# A minibinder on the helices of a family 8 glycosyl hydrolase

The surface in question is a largely helical stretch of a family 8 glycosyl hydrolase from an unclassified Paenibacillus, where aromatic and aliphatic side chains mix with polar ones. A 64-residue binder covers it with three helices and their connecting loops.

Target sequence: MINSIYNNYSSSTGLLPDFVVLSGGAYKPAPADFLEGANDGNYEYNSCRTPWRITTDYLISGDNRALNQLNQMNAWIKSKVNGNPGSIKDGYKLSGSVVGSYNSGAFYAPFGVSAMTSSANQSWLNSIWSKTAGSSNEGYYEDSIKLFSMIVMSGNWWTY

Starting binder: MEEKESFLEFLIKNGILTEDLNPNVVKVEDDDALELFKKKLKEFYDKYGFQEPILEEIYKKLNS

Computed backbone of the complex, before any changes:
């Protein structure tokens, strides 16, 4: 499923959509207004943790397909925002076009986790960490995602 | 730390990490990373209270 979506719909961004449907034997992004709204086939609040989830699965499995998708995702988002986490928005089409207008920690913090996959992303990781650590409170959902992302980014959780 | 479940074991149990982590990953370069996390977690508790048992346990461990 994830490889099919990546290969057929998001090869330039590595992004995954909020919802997926199985139609004609093939996995596809859900159509607009499938379950929740206009962005059901886009990268939004139900899928904003997928950089974190794909990365943690990669850390467990070592799967090079996951690594390849994460490398593409990191390259895309860094270029899209010219290295500035403050420009990450809270929604994108799988093609990379912006559909959200707000700079939410629910979106930028998980990209800090995906940045962990290569030393080439070290400064990008550090910039997302600084943005996340210094950010103002949003809502419970966003602020919890920030904390869980910081746990992973810091690598200090096992020293307790 | 003498806890029943280590923080790493907790993350593994919840599907976040394993003991067989890929050695090629990097983590944040910030000498103050733990202190910044503690501060952020305190701000979270001050605003929302004890709504997330996992985060509550982390908070207690970090402040012990």
């Amino acid at each position: 499923m994830i490889n099919s979506i990546y290969n057929n719909y998001s090869s330039s961004t590595g992004l995954l959509p909020d919802f997926v449907v199985l139609s004609g034997g093939a996995y596809k992004p859900a159509p607009a207004d499938f379950l929740e709204g206009a962005n059901d086939g886009n990268y939004e609040y139900n899928s904003c943790r997928t950089p974190w989830r794909i990365t943690t699965d990669y850390l467990i499995s070592g799967d090079n397909r996951a690594l390849n998708q994460l490398n593409q995702m990191n390259a895309w988002i860094k270029s899209k925002v010219n290295g500035n986490p403050g420009s990450i928005k809270d929604g994108y089409k799988l093609s990379g076009s912006v559909v959200g207008s707000y700079n939410s920690g629910a979106f930028y913090a998980p990209f800090g986790v995906s940045a962990m996959t290569s030393s080439a992303n070290q400064s990008w990781l550090n910039s997302i960490w600084s943005k996340t650590a210094g950010s103002s409170n949003e809502g419970y959902y966003e602020d919890s995602i920030k904390l869980f992302s910081m746990i992973v980014m810091s690598g200090n959780w096992w020293t307790y | 730390m003498e806890e029943k479940e280590s923080f790493l074991e907790f993350l593994i149990k919840n599907g976040i990490l394993t003991e067989d982590l890929n050695p090629n990953v990097v983590k944040v370069e910030d000498d103050d990373a733990l202190e910044l996390f503690k501060k952020k977690l305190k701000e979270f508790y001050d605003k929302y209270g004890f709504q997330e048992p996992i985060l509550e346990e982390i908070y207690k461990k970090l402040n012990s």

All structures and outcomes here are computed predictions, with nothing measured in a lab. Each round changes the best design so far, the incumbent, and is compared with it.

## The faces of helices 1 and 2

Q: What does K4W/F44T do to complex formation?

A: Complex formation is predicted to be favoured, and this becomes the incumbent. Binder Lys4 has no steady contact, whereas Trp4 lies against target Arg49, Trp52, Ile145 and Phe148, a plausible bed for a broad ring. Thr44 keeps target Leu147 but gives up Phe44's contacts with Tyr140, Asp143 and Ser144. Binder Glu3 also gains a salt bridge to target Arg49. Neither change can be credited alone.

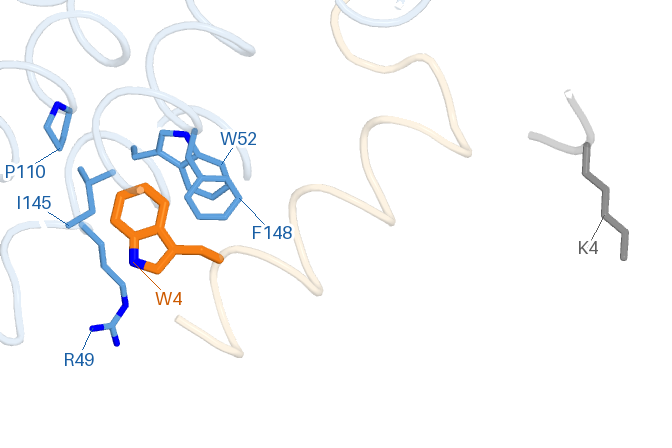
K4W beside target Arg49, Trp52, Ile145 and Phe148, with the old side chain gray, the new one orange and target residues blue. The close-ups each come from a single predicted structure, whose polar contacts are dashed; some don't hold up in repeat predictions, and the text doesn't count them.

## The long loop and its neighbours

Q: Does E5R/N24L compromise recognition of the target?

A: Yes, predicted recognition suffers. Binder Leu24 settles on target Leu59 and Met116, more contact than asparagine makes, while Arg5 loses glutamate's faint touch on target Phe148. Binder Glu3 loses a salt bridge to target Arg53, which may offset the added packing.

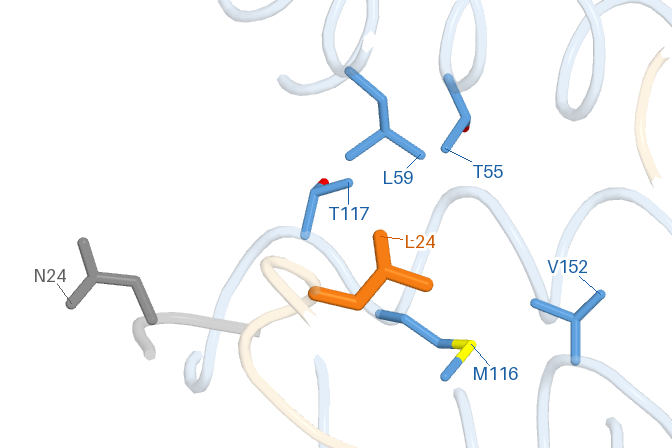
N24L near target Leu59, Met116 and Thr117.

Q: How would D20N change the interaction?

A: It is predicted to strengthen it, and D20N joins the incumbent. Neither side chain holds a steady target contact, and some helix 1 packing disappears, so the contacts do not explain the gain. Removing a negative charge might help indirectly.

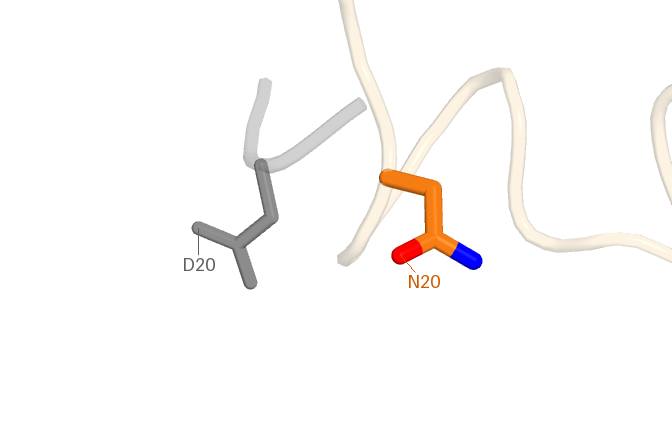
D20N, with no target residue near enough to draw.

Q: Does V25L/V26D gain or lose affinity?

A: It loses predicted affinity. Binder Leu25 adds target Thr117 to valine's contacts. Asp26 keeps the backbone hydrogen bond to target Met116 and adds a bond to Ser119, but no longer packs against Met116, Ser118 or Gln122. A charged group may be a poor substitute for valine there.

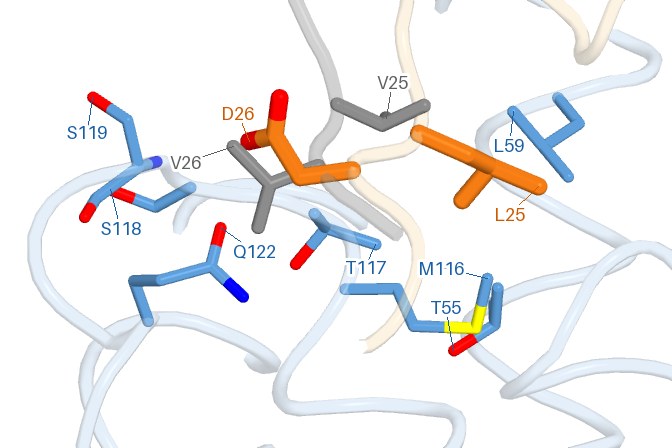
V25L/V26D among target Leu59, Met116, Ser119 and Gln122.

Q: Is binding preserved, improved or reduced following N22T?

A: Reduced, the prediction says. Binder Asn22 only grazes target Tyr58, while threonine hydrogen-bonds to the backbone of Tyr58, Leu59 and Gly62. However, binder Ile16, Leu17 and Ile58 each lose packing, so the new bonds may come at the expense of fit elsewhere.

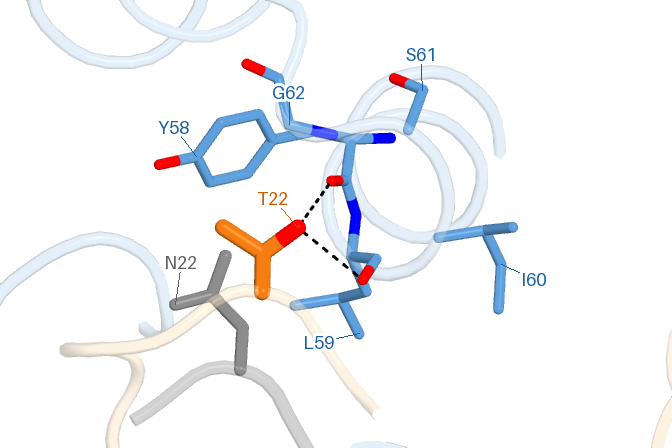
N22T beside target Tyr58, Leu59 and Gly62.

Q: What does N24L/L36E mean for predicted binding?

A: Decline. Binder Leu24 again reaches target Leu59 and Met116, while binder Val25 stops packing on both, suggesting that the neighbours compete. Glu36 trades leucine's contact with target Ala133 for a hydrogen bond to Trp129.

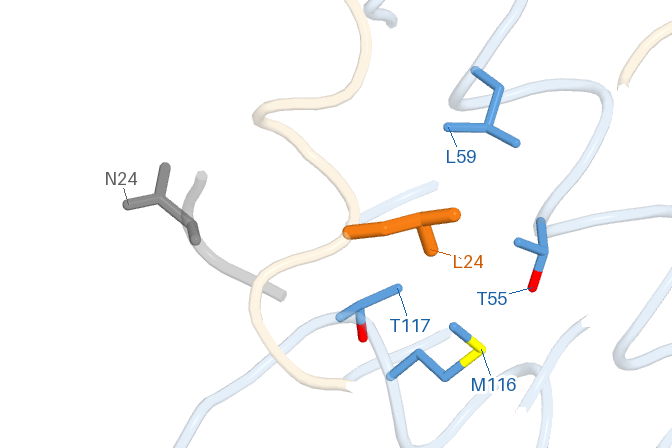
N24L against target Thr55, Leu59 and Met116.

Q: What does V25A/D30W do to complex formation?

A: It is predicted to be strongly disfavoured. In the incumbent, binder Val25 rests on target Leu59 and Met116, and binder Asp30 hydrogen-bonds to target Trp129. The variant cannot be placed with confidence, so its contacts are unknown. Lost packing, a lost bond or tryptophan's bulk could each contribute.

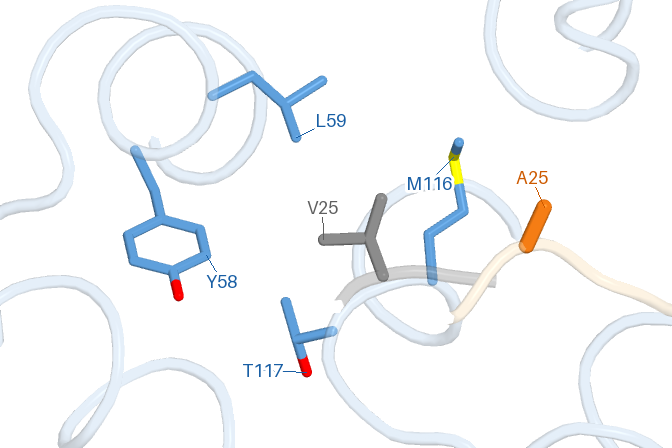
V25A laid onto the incumbent's pose, near target Leu59 and Met116.

Q: Does V25L compromise recognition?

A: Yes, modelled recognition is poorer. Binder Leu25 meets the same target Leu59 and Met116 as valine, so the contacts offer no explanation. Valine's compact, branched shape may suit the loop better. This change could also account for the earlier V25L/V26D loss.

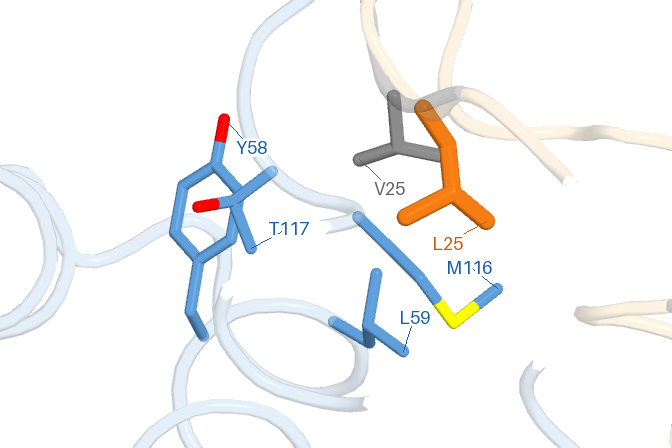
V25L beside target Leu59 and Met116.

## Helix 1 and the connecting loops

Q: How would W4Y/I12L change the interaction?

A: It is expected to weaken it greatly. Binder Tyr4 keeps tryptophan's partners, though with a smaller ring. Leu12 leaves target Trp158, where isoleucine sits, and only brushes Tyr160. Either change could loosen helix 1.

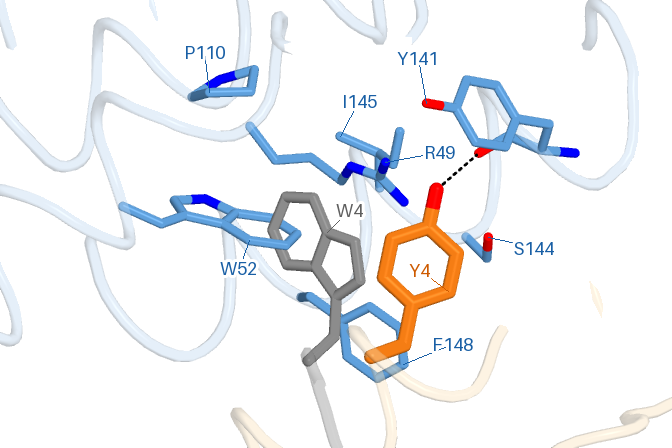
W4Y among target Arg49, Trp52, Ile145 and Phe148.

Q: Does L17M/K47G gain or lose affinity?

A: Its computed affinity falls. Binder residue 17 moves from target Val152 and Gly155 to Trp158, and Gly47 retains little of lysine's contact with target Asn137. Glycine also tends to destabilize helices, which may add to the cost.

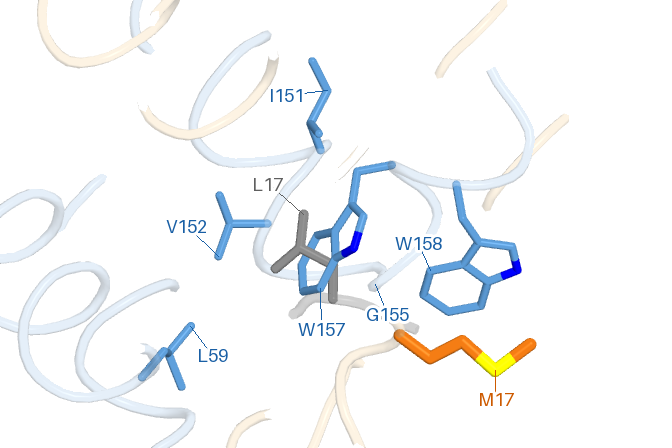
L17M near target Val152, Gly155 and Trp158.

Q: Is binding preserved, improved or reduced following F50H?

A: Sharply reduced, by prediction. Binder Phe50 leans on target Leu147, whereas histidine finds no steady partner. This lone change suggests that the nonpolar spot is poorly served by a smaller, more polar ring.

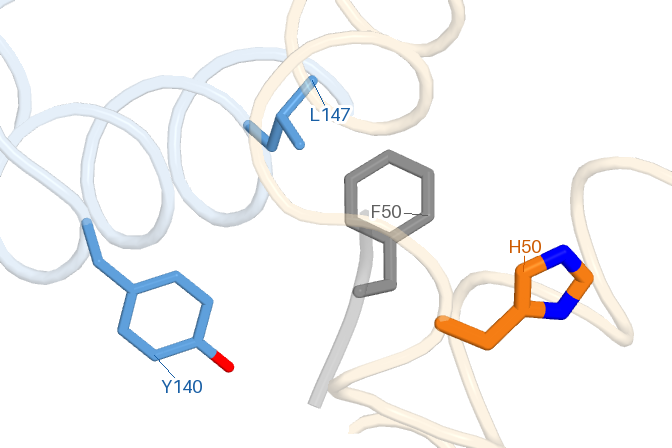
F50H near target Tyr140 and Leu147.

## Helix 2 and the flanking segments

Q: What does F37A mean for predicted binding?

A: Decline, and a steep one. Binder Phe37 spans target Leu147, Met150, Ile151 and Trp157. Alanine scarcely reaches this patch, the binder shifts, and its Glu3 loses the salt bridge to target Arg49. The ring probably anchors the whole pose.

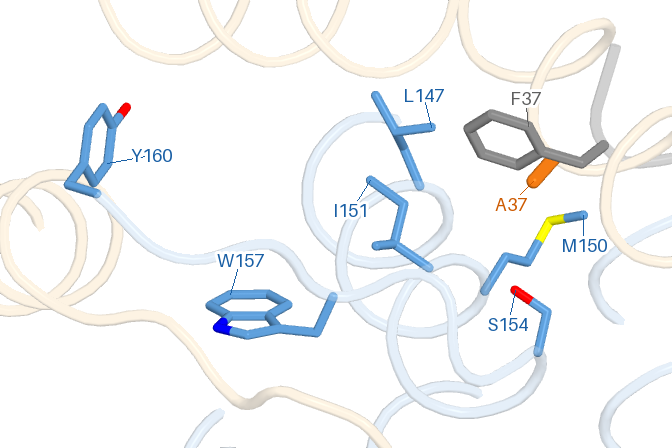
F37A facing target Leu147, Met150, Ile151 and Trp157.

Q: What does F10R/Y48E do to complex formation?

A: It is predicted to be disfavoured. Binder Arg10 keeps little of phenylalanine's packing on target Ile60. Binder Tyr48 hydrogen-bonds to target Asp143, whereas Glu48 puts a negative charge beside it. That likely repulsion may outweigh a new bond to the target's Tyr140 backbone.

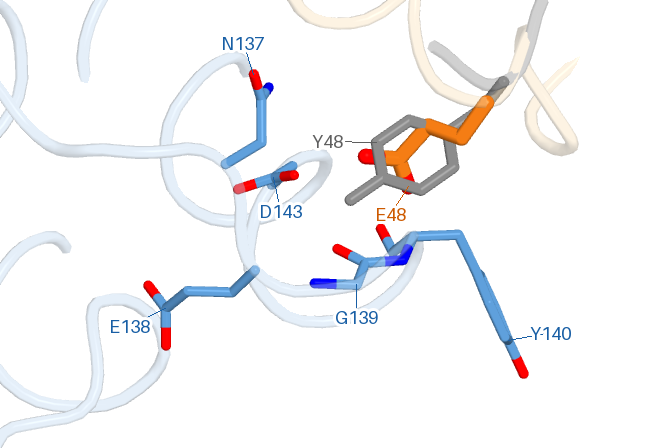
Y48E beside target Gly139, Tyr140 and Asp143.

Q: Does M1D/I58V compromise recognition?

A: Yes, predicted recognition drops severely. Binder Met1 lies on target Tyr141, while Asp1 merely skims Arg49. The shorter binder Val58 still meets target Trp158. Lost packing at the N-terminus is the more visible cost, though the changes are not separated.

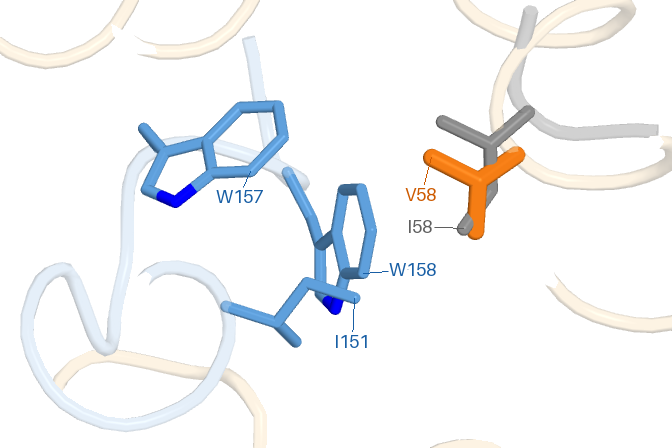
I58V near target Ile151, Trp157 and Trp158.

Q: How would L36F/F50L change the interaction?

A: The model expects it to weaken. Binder Phe36 reaches only target Ala133, as leucine does, and Leu50 makes just glancing contact with target Tyr140 and Leu147. Together with F50H, this suggests that position 50 needs phenylalanine's shape as well as its nonpolar character.

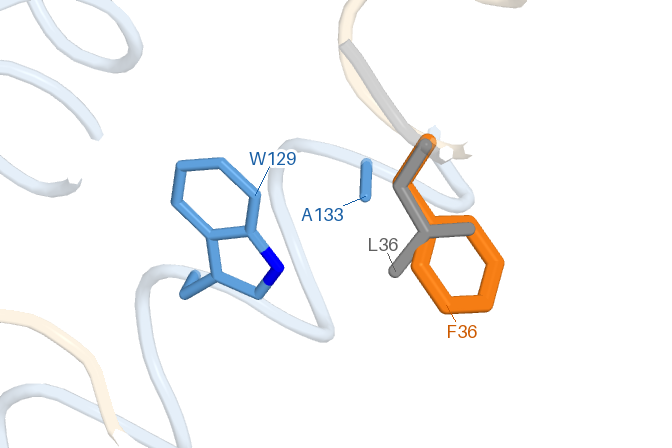
L36F near target Trp129 and Ala133.

Q: Does L11V/V26N gain or lose affinity?

A: It loses a great deal of predicted affinity. The pose shifts, and binder residue 11 moves from target Thr56 and Ile60 to Trp52 and Phe148. Binder Asn26, like Asp26, keeps its backbone bond but sheds packing on target Met116, Ser118 and Gln122. Either change may be responsible.

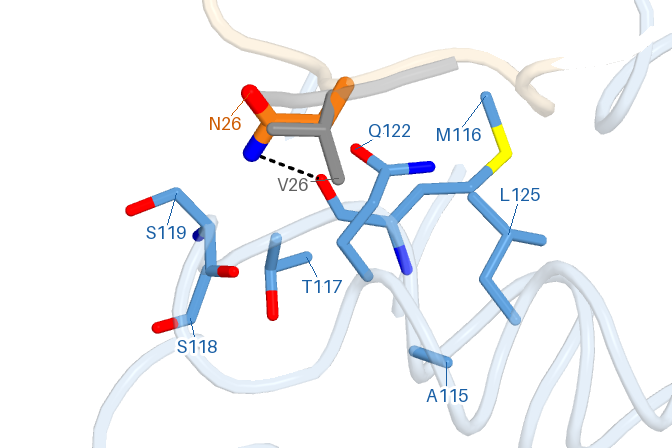
V26N near target Met116, Ser118, Ser119 and Gln122.

## The whole interface

The best design carries K4W/D20N/F44T. It is predicted to bind far better than the start, with a confidently modelled interface.

Final binder: MEEWESFLEFLIKNGILTENLNPNVVKVEDDDALELFKKKLKETYDKYGFQEPILEEIYKKLNS

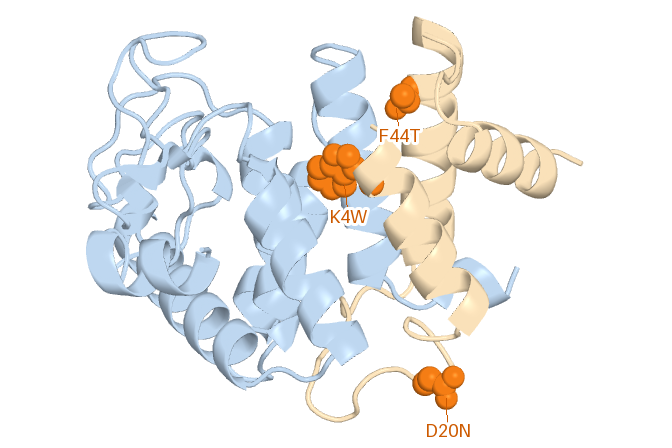
The final complex, target pale blue and binder pale orange, with side chains that differ from the start as orange spheres.

Q: What does this target want from a binder?

A: The predictions favour phenylalanine at binder positions 37 and 50, covering the nonpolar patch around target Leu147, and valine over leucine at 25, against target Leu59 and Met116. They also prefer Asn20 to aspartate, for unclear reasons.

Paired changes give softer support to a large ring at binder position 4 beside target Trp52 and Phe148, to nonpolar Met1, Leu11, Ile12 and Val26, and to Tyr48 as a hydrogen-bond donor for target Asp143. In the model, binder Glu3 pairs with target Arg49 and Arg53, and the backbone of binder residues 26 to 29 fastens the long loop.

The predictions argue against shrinking the aromatic anchors, making nonpolar contact residues polar, or placing an acid near target Asp143. They also caution against adding loop contacts, as at binder positions 22 and 24, when existing packing is lost in exchange.